# Reading a Three-Helix Minibinder Against a DUF771 Domain-Containing Protein

The binder covers a surface built from two of the target's helices and a nearby loop. The first helix, from Asp12 to Leu30, offers a nonpolar strip of Phe15, Ile18, Val19, Ile23 and Ala26, with acidic Glu22 beside it. The second, from Asp89 to Asp101, offers Leu92, Met96, Leu97 and Ile100, flanked by more acids. Between them, Tyr45 to Gly49 form an edge near basic Arg52. The target is a DUF771 domain-containing protein from Lactobacillus terrae.

Every structure and every result discussed here comes from computation; nothing was measured at the bench.

Target sequence: MPQMQANLNLDDEYFKTIVNEEISKAMKQLVTYPAVLTKEKAIEYSGFGEKRLMKTFRTFKDELDVENGGCIYYPTEGQGYKINRKGFDEFLEKYMLEIIDMKVN

The starting binder is an 89-residue minibinder with three helices. Helix 1 lies along the target's first helix, helix 3 along its second, and helix 2 touches both.

Starting binder sequence: SSSSSSSISSSKSILYKILFRIVLSAKALANDDDSGGLFSFFIRVIARIAQRAQSADSPADLEKLIREAEEYENRLKKVVKKLKKKKKK

The two are predicted to dock like this:
């Protein structure tokens, strides 16, 4: 009997079960969001407040703007933001700490 | 070789332990009114890592995922520390 394998199997199953339960919940929640978000849905989706997110859009415009290959359509007259959700997630992964640390007023 | 199979199993065990720690730390954020939205973000990150781990064919692939998971755990620790400072003030 592999001694380490028996212990790893118990811990693995417990950890894997907990991790997979949280993943399943998050994937169900994700289904409720469209592939292209409005500003309001992006605020809800990201968990950041409106002021912080809007400053993020301004600060990172060069990377985020669809004209530069990013994930956000920056609106012109009479239009709203359109945010590609997948690209937005990738951006948040890259810059989460910087966004949290930004000064907002 | 046969050592690759044993190394993959050990690496998956290490990876899921890290992901579990991320879940616990992120759950602490979910119980905090100021940061509850960040819980979903961190869980989405670990979902991508776990999915890639299910299809990993080599110990090198898993070591890369372990490093990514450790990076996100460190980022989460910094987030938690920052938010705790804000609450003390």

Each mutant below carries one substitution and is compared with the running best, which at first is the starting binder.

## A47S

What happens when Ala47, on the binder's helix 2 and against target Ile23, becomes serine?

Computed binding goes down, so alanine stays. Ser47 still touches Ile23, but elsewhere binder Phe20 loses its contact with target Tyr14. A likely reason is that serine brings a polar hydroxyl to a nonpolar neighbor and offers it no new partner.

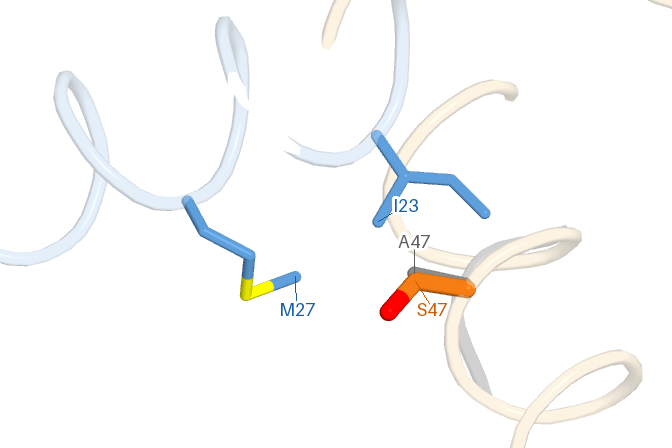
Close-up of A47S with target residues Ile23 and Met27; the old side chain is gray, the new one orange and the target's residues blue. Dashes in these pictures mark polar contacts in a single prediction; the description keeps to bonds found in a majority of the models.

## R75L

Binder Arg75, on helix 3, hydrogen-bonds to the backbone of target Glu93 and lies against Leu97. What does leucine do there?

The mutant scores above the running best in the computed ranking, and R75L is carried forward. Leu75 gives up the hydrogen bond but keeps Leu97, and binder Lys82 now reaches Leu97 too. The gain comes even though binder Arg48 loses its salt bridge with Glu93. Perhaps a nonpolar side chain simply suits Leu97 better than a charged one.

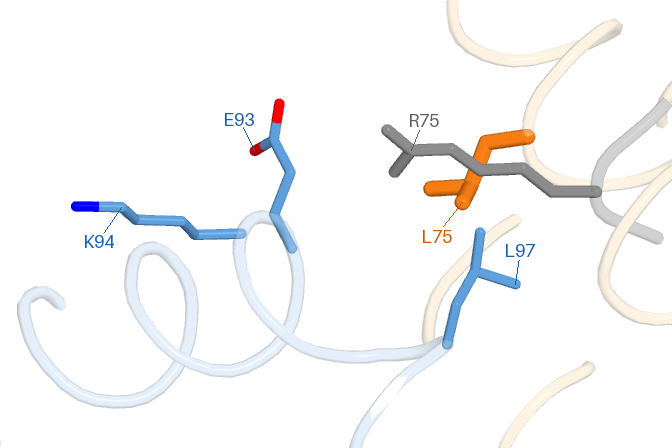
Close-up of R75L with target residues Glu93, Lys94 and Leu97.

## V79L

Val79, also on helix 3, rests against target Met96 and Ile100. Does a slightly larger nonpolar side chain, leucine, help?

A large predicted loss follows, and valine is kept. Leu79 holds on to Met96 and picks up Leu97, but its contact with Ile100 disappears. Leucine is just as nonpolar as valine, so size is the likelier problem: the space here may not welcome the extra bulk.

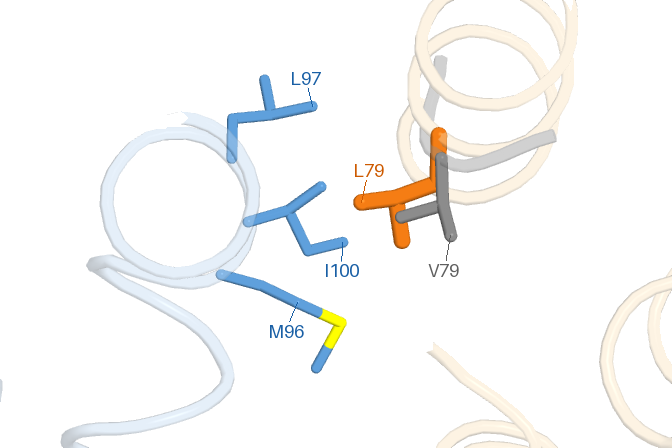
Close-up of V79L with target residues Met96, Leu97 and Ile100.

## S40F

In the running best, binder Ser40 on helix 2 has no lasting contact with the target. What if it becomes phenylalanine?

Computed binding goes up, and S40F joins R75L in the running best. Phe40 lies against target Ala26, Gln29, Leu30, Tyr33 and Tyr45, where serine had offered little. The probable benefit is a broad aromatic surface covering a patch that is largely nonpolar and aromatic itself.

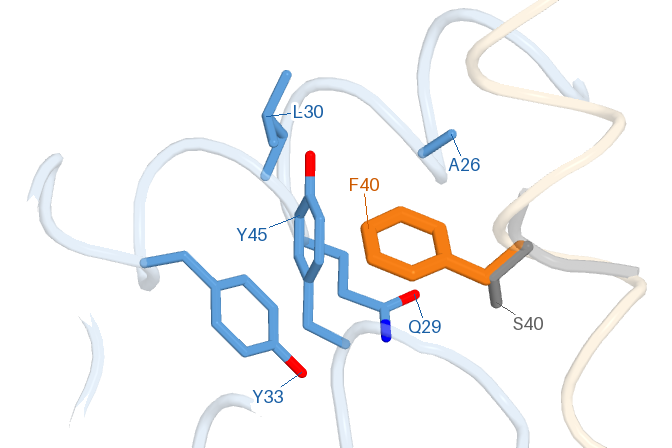
Close-up of S40F with target residues Ala26, Gln29, Leu30, Tyr33 and Tyr45.

## V23I

Val23 on helix 1 makes only light contact with target Ile18, Val19 and Glu22. Would isoleucine, one carbon larger, do more?

It scores below the running best by computation and is dropped. Ile23 of the binder does touch Val19 and Glu22 more firmly, and binder Tyr16 gains Phe15. Yet Phe20 loses Tyr14, while Phe40 loses both Tyr33 and Tyr45. The added bulk may cost more at these neighboring contacts than it earns locally.

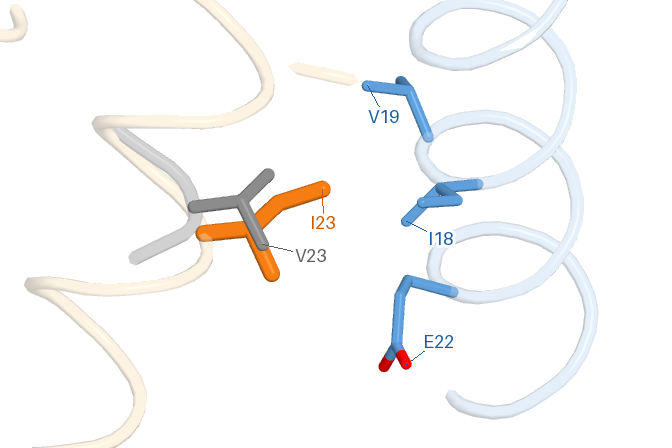
Close-up of V23I with target residues Ile18, Val19 and Glu22.

## F20Y

Binder Phe20, on helix 1, sits against target Tyr14, Phe15 and Ile18. What does adding a hydroxyl, by way of tyrosine, change?

Very little: computed binding stays about level, and phenylalanine remains. Tyr20 touches the same three target residues. Since tyrosine keeps the aromatic ring, it plausibly keeps most of what phenylalanine provides.

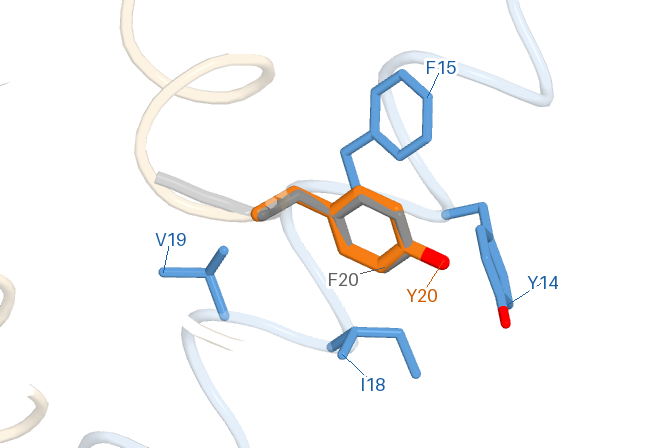
Close-up of F20Y with target residues Tyr14, Phe15, Ile18 and Val19.

## K78R

Lys78 on helix 3 lies along target Leu97. Is arginine, with the same positive charge, an equal replacement?

Not by prediction; the mutant scores below the running best, and lysine stays. Arg78 still rests on Leu97. Farther off, binder Lys27 gains contact with target Glu22 while Ala47 loses Met27. These small exchanges do not clearly explain the loss.

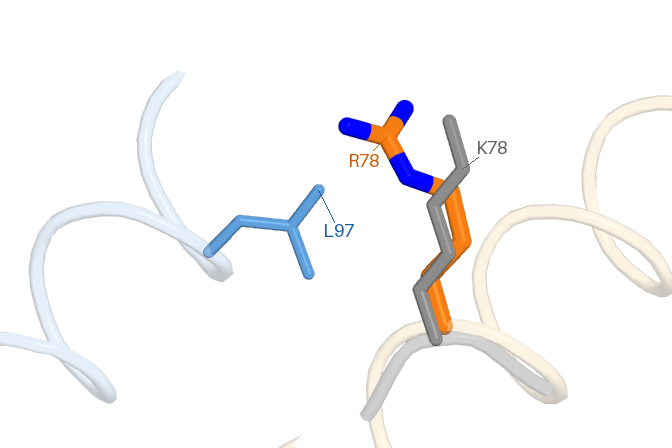
Close-up of K78R with target residue Leu97.

## D33H

Asp33 lies in the loop between helices 1 and 2, with no steady target contact. Does it matter if it becomes histidine?

Apparently not, as the computed ranking hardly moves and aspartate is retained. His33 finds no steady contact either. A side chain that does not engage the target has little direct way to affect the interface, which fits the flat result.

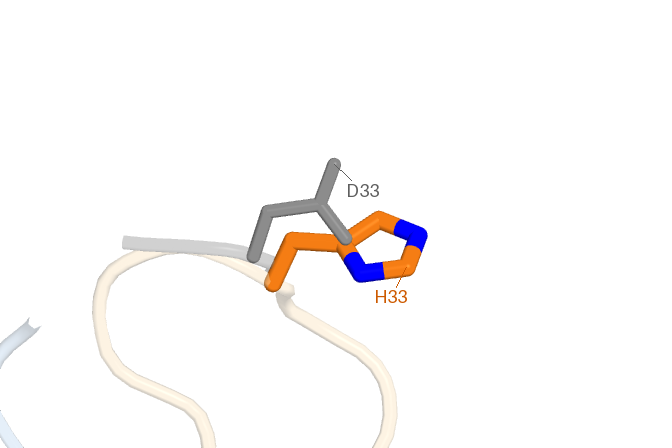
Close-up of D33H, with no target residue close enough to be drawn.

## V79A

Back at Val79, against target Met96 and Ile100, what does trimming to alanine do?

Computed binding goes down, and valine stays in place. Ala79 only grazes Met96, Leu97 and Ile100. Some neighbors step in: binder Leu75 reaches Met96, Leu83 reaches Ile100 and Lys27 touches Glu22. Meanwhile Phe40 loses Tyr33 and Tyr45. Alanine is probably too small to fill the space that valine occupies.

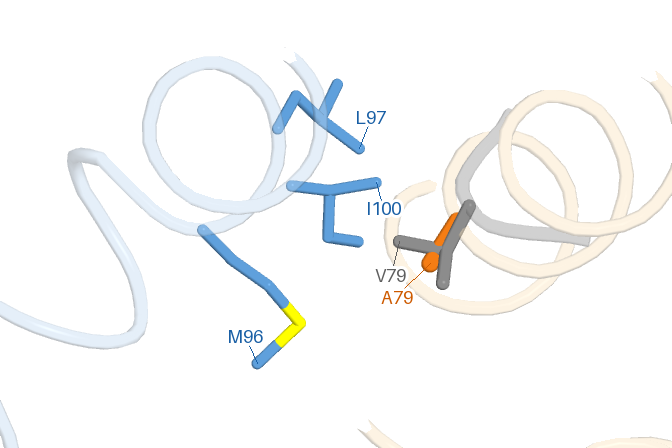
Close-up of V79A with target residues Met96, Leu97 and Ile100.

## A47S on the Updated Background

With R75L and S40F now in place, binder Ala47 touches target Met27 as well as Ile23. Does serine fare differently in this setting?

There is again a predicted loss, and alanine is kept. Ser47 retains Ile23 but lets go of Met27, and Phe40 loses Tyr33 and Tyr45. As before, a polar group between nonpolar side chains seems a poor match.

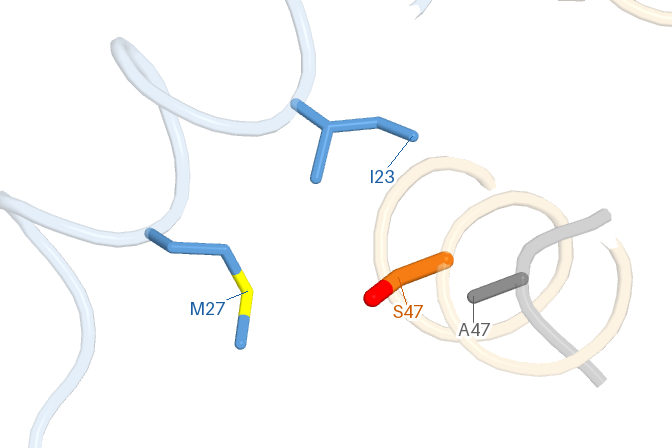
Close-up of A47S with target residues Ile23 and Met27.

## V79E

What if Val79, facing Met96 and Ile100 of the target, becomes negatively charged glutamate?

Computed binding goes down sharply, and the substitution is discarded. Glu79 merely brushes Ile100, and the whole predicted pose shifts. Binder Leu38 loses Phe48 and Met96, and Phe20 loses Tyr14; Phe41 gains Phe48 and Ile100, and Lys27 gains Glu22. The likely trouble is a charge placed among nonpolar side chains.

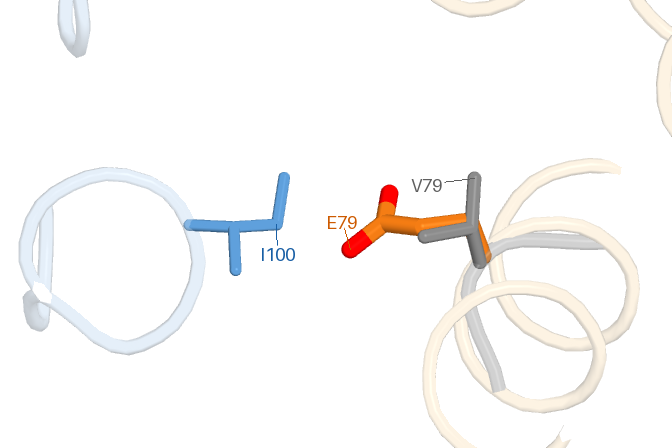
Close-up of V79E, with the old binder laid onto the new pose and target residue Ile100.

## G37H

Gly37, at the start of helix 2, shares a backbone-to-backbone hydrogen bond with target Gly47. Can histidine take its place?

The model sees almost no difference, so glycine remains. His37 lies against Gly47, though the backbone hydrogen bond is no longer seen, and binder Phe41 gains contact with target Leu92. The new contacts may roughly offset the lost one.

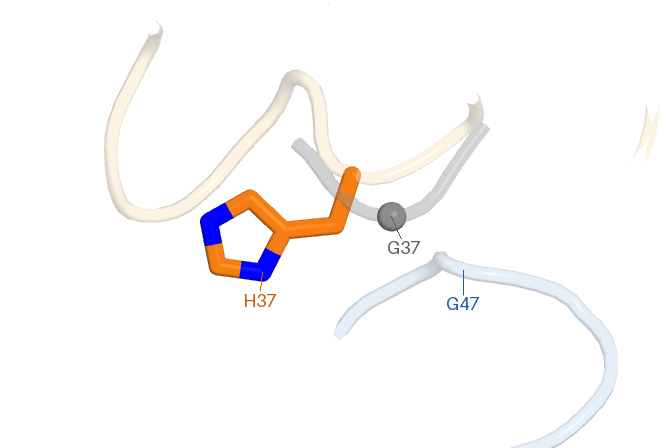
Close-up of G37H with target residue Gly47.

## F40N

Phe40, on helix 2, covers target Ala26, Gln29, Leu30, Tyr33 and Tyr45. What becomes of that patch with asparagine?

The mutant scores below the running best by computation, and phenylalanine stays. Asn40 touches only Leu30. Being smaller and polar, it plausibly cannot replace the aromatic surface.

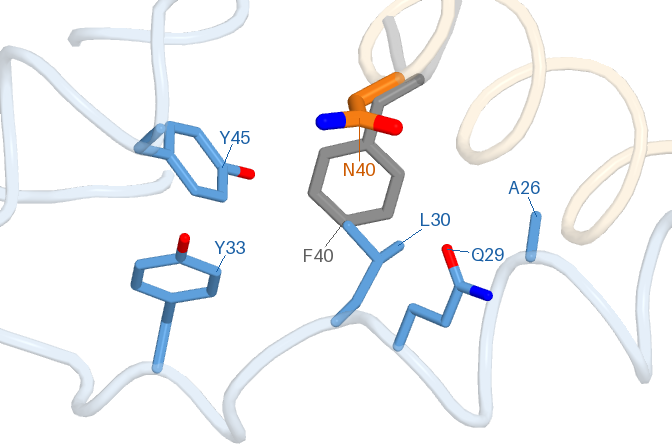
Close-up of F40N with target residues Ala26, Gln29, Leu30, Tyr33 and Tyr45.

## F42L

Nearby on helix 2, Phe42 touches a single target residue, Met96. Is leucine, still nonpolar, enough?

Far from it: the predicted loss is large, and phenylalanine is kept. Leu42 has no steady target contact. Around it, Leu38 loses Phe48, Ile43 loses Glu22, and Arg44 loses a hydrogen bond to the backbone of Tyr45 while gaining Leu30. Binder Lys27 touches Glu22 but also comes near target Lys25, a like charge. Leucine is probably too small, without the ring, to do the same job.

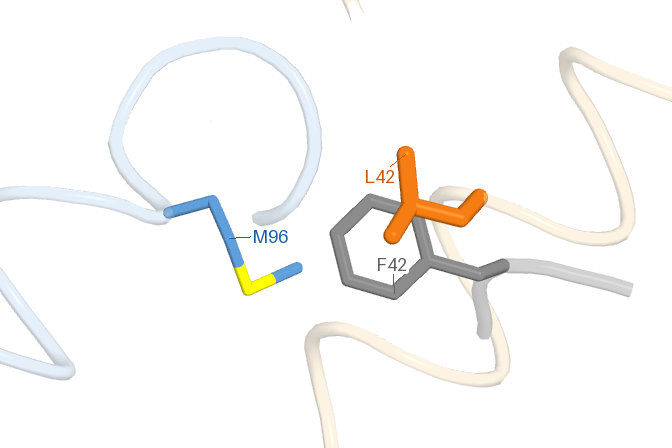
Close-up of F42L with target residue Met96.

## K17L

Lys17, on helix 1, lies against target Phe15. Does exchanging its charge for a nonpolar leucine pay off?

Computed binding barely changes, and lysine stays. Leu17 keeps the Phe15 contact and adds no other. Lysine's long carbon chain may already serve this ring about as well as leucine does.

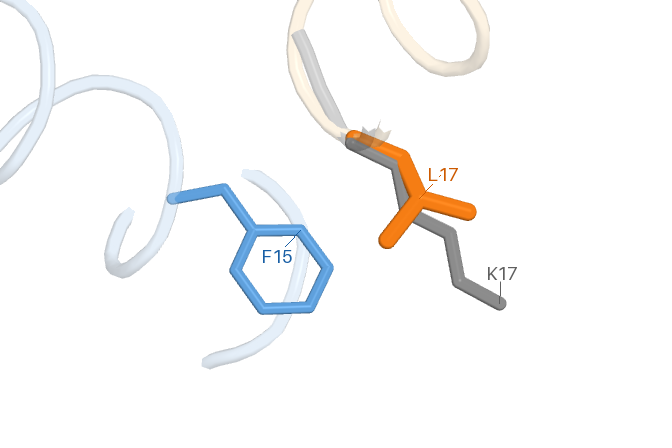
Close-up of K17L with target residue Phe15.

## L38Q

Leu38 on helix 2 touches target Gly47, Phe48 and Met96. What if it becomes polar glutamine?

The result is roughly even in the computed ranking, and leucine remains. Gln38 still meets Phe48 and Met96, and it hydrogen-bonds to the backbone of Ser46 and Gly47. Binder Ser35 also gains a hydrogen bond to Arg52. New polar contacts may balance what is lost in nonpolar character.

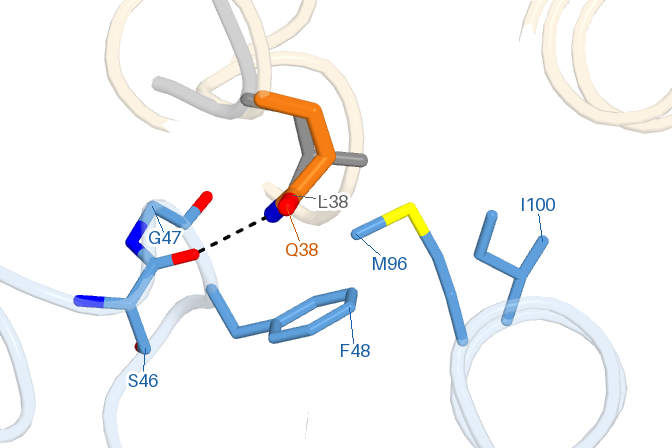
Close-up of L38Q with target residues Ser46, Gly47, Phe48, Met96 and Ile100.

## V79L on the Updated Background

With R75L and S40F present, does leucine at position 79 now suit target Met96 and Ile100?

It again scores far below the running best by prediction, and valine holds its place. This time Leu79 keeps both Met96 and Ile100 and adds Leu97, so the contacts alone do not explain the drop. Excess size remains a plausible cause, not a demonstrated one.

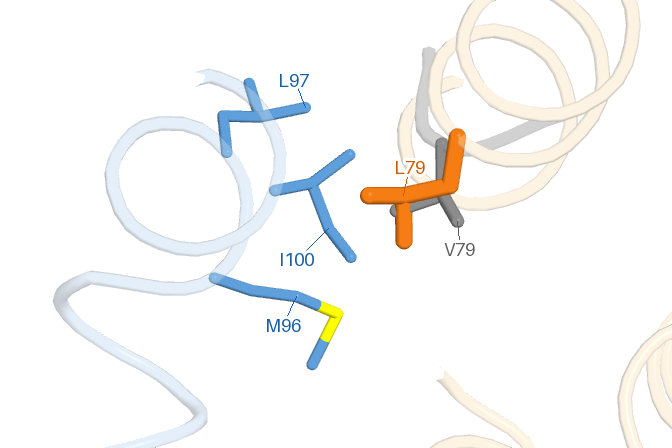
Close-up of V79L with target residues Met96, Leu97 and Ile100.

## The Overall Best

The overall best is the starting binder with S40F/R75L. Its computed ranking is far better than the start's, and its modelled interface is confident.

Final binder sequence: SSSSSSSISSSKSILYKILFRIVLSAKALANDDDSGGLFFFFIRVIARIAQRAQSADSPADLEKLIREAEEYENLLKKVVKKLKKKKKK

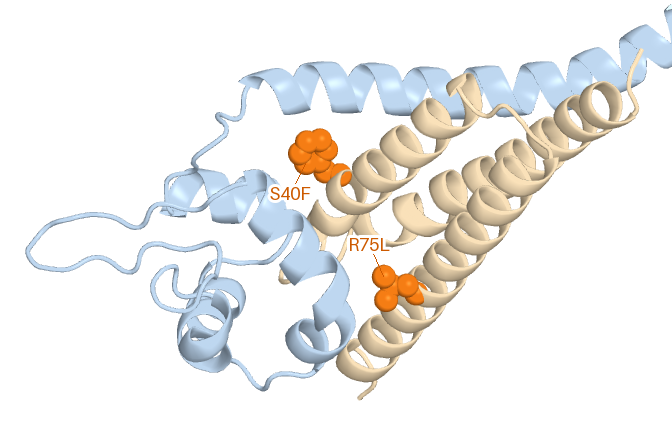
The whole final complex, with the target pale blue, the binder pale orange and the side chains that differ from the start shown as orange spheres.

## What This Target Wants From a Binder

The predictions favor a binder that matches the target's nonpolar strips closely. Position 79 is the most demanding: valine beats alanine, leucine and glutamate against Met96 and Ile100, so a mid-sized nonpolar side chain is the one to keep, and charge is to be avoided. Position 42 wants phenylalanine near Met96; leucine costs a great deal.

Position 40 favors a broad aromatic over serine or asparagine, beside Ala26, Leu30, Tyr33 and Tyr45. Position 75 favors leucine over arginine next to Leu97. Position 47 prefers small, nonpolar alanine to serine near Ile23, on both backgrounds. At position 23, valine outdoes the larger isoleucine, and at position 78 lysine outdoes arginine, for reasons the contacts leave open.

Other positions look forgiving for the substitutions tried: 17, 20, 33, 37 and 38 all hold about level. They offer room for changes made for other purposes.

The final model also pairs binder Lys27 with Glu22, Arg44 with Asp89, Arg48 with Glu93 and Lys82 with Asp101. Basic side chains make chemical sense beside these acids, but no substitution here tests them directly. Binder Lys86 sits near the target's like-charged Arg52, a possible weak point that is also untested.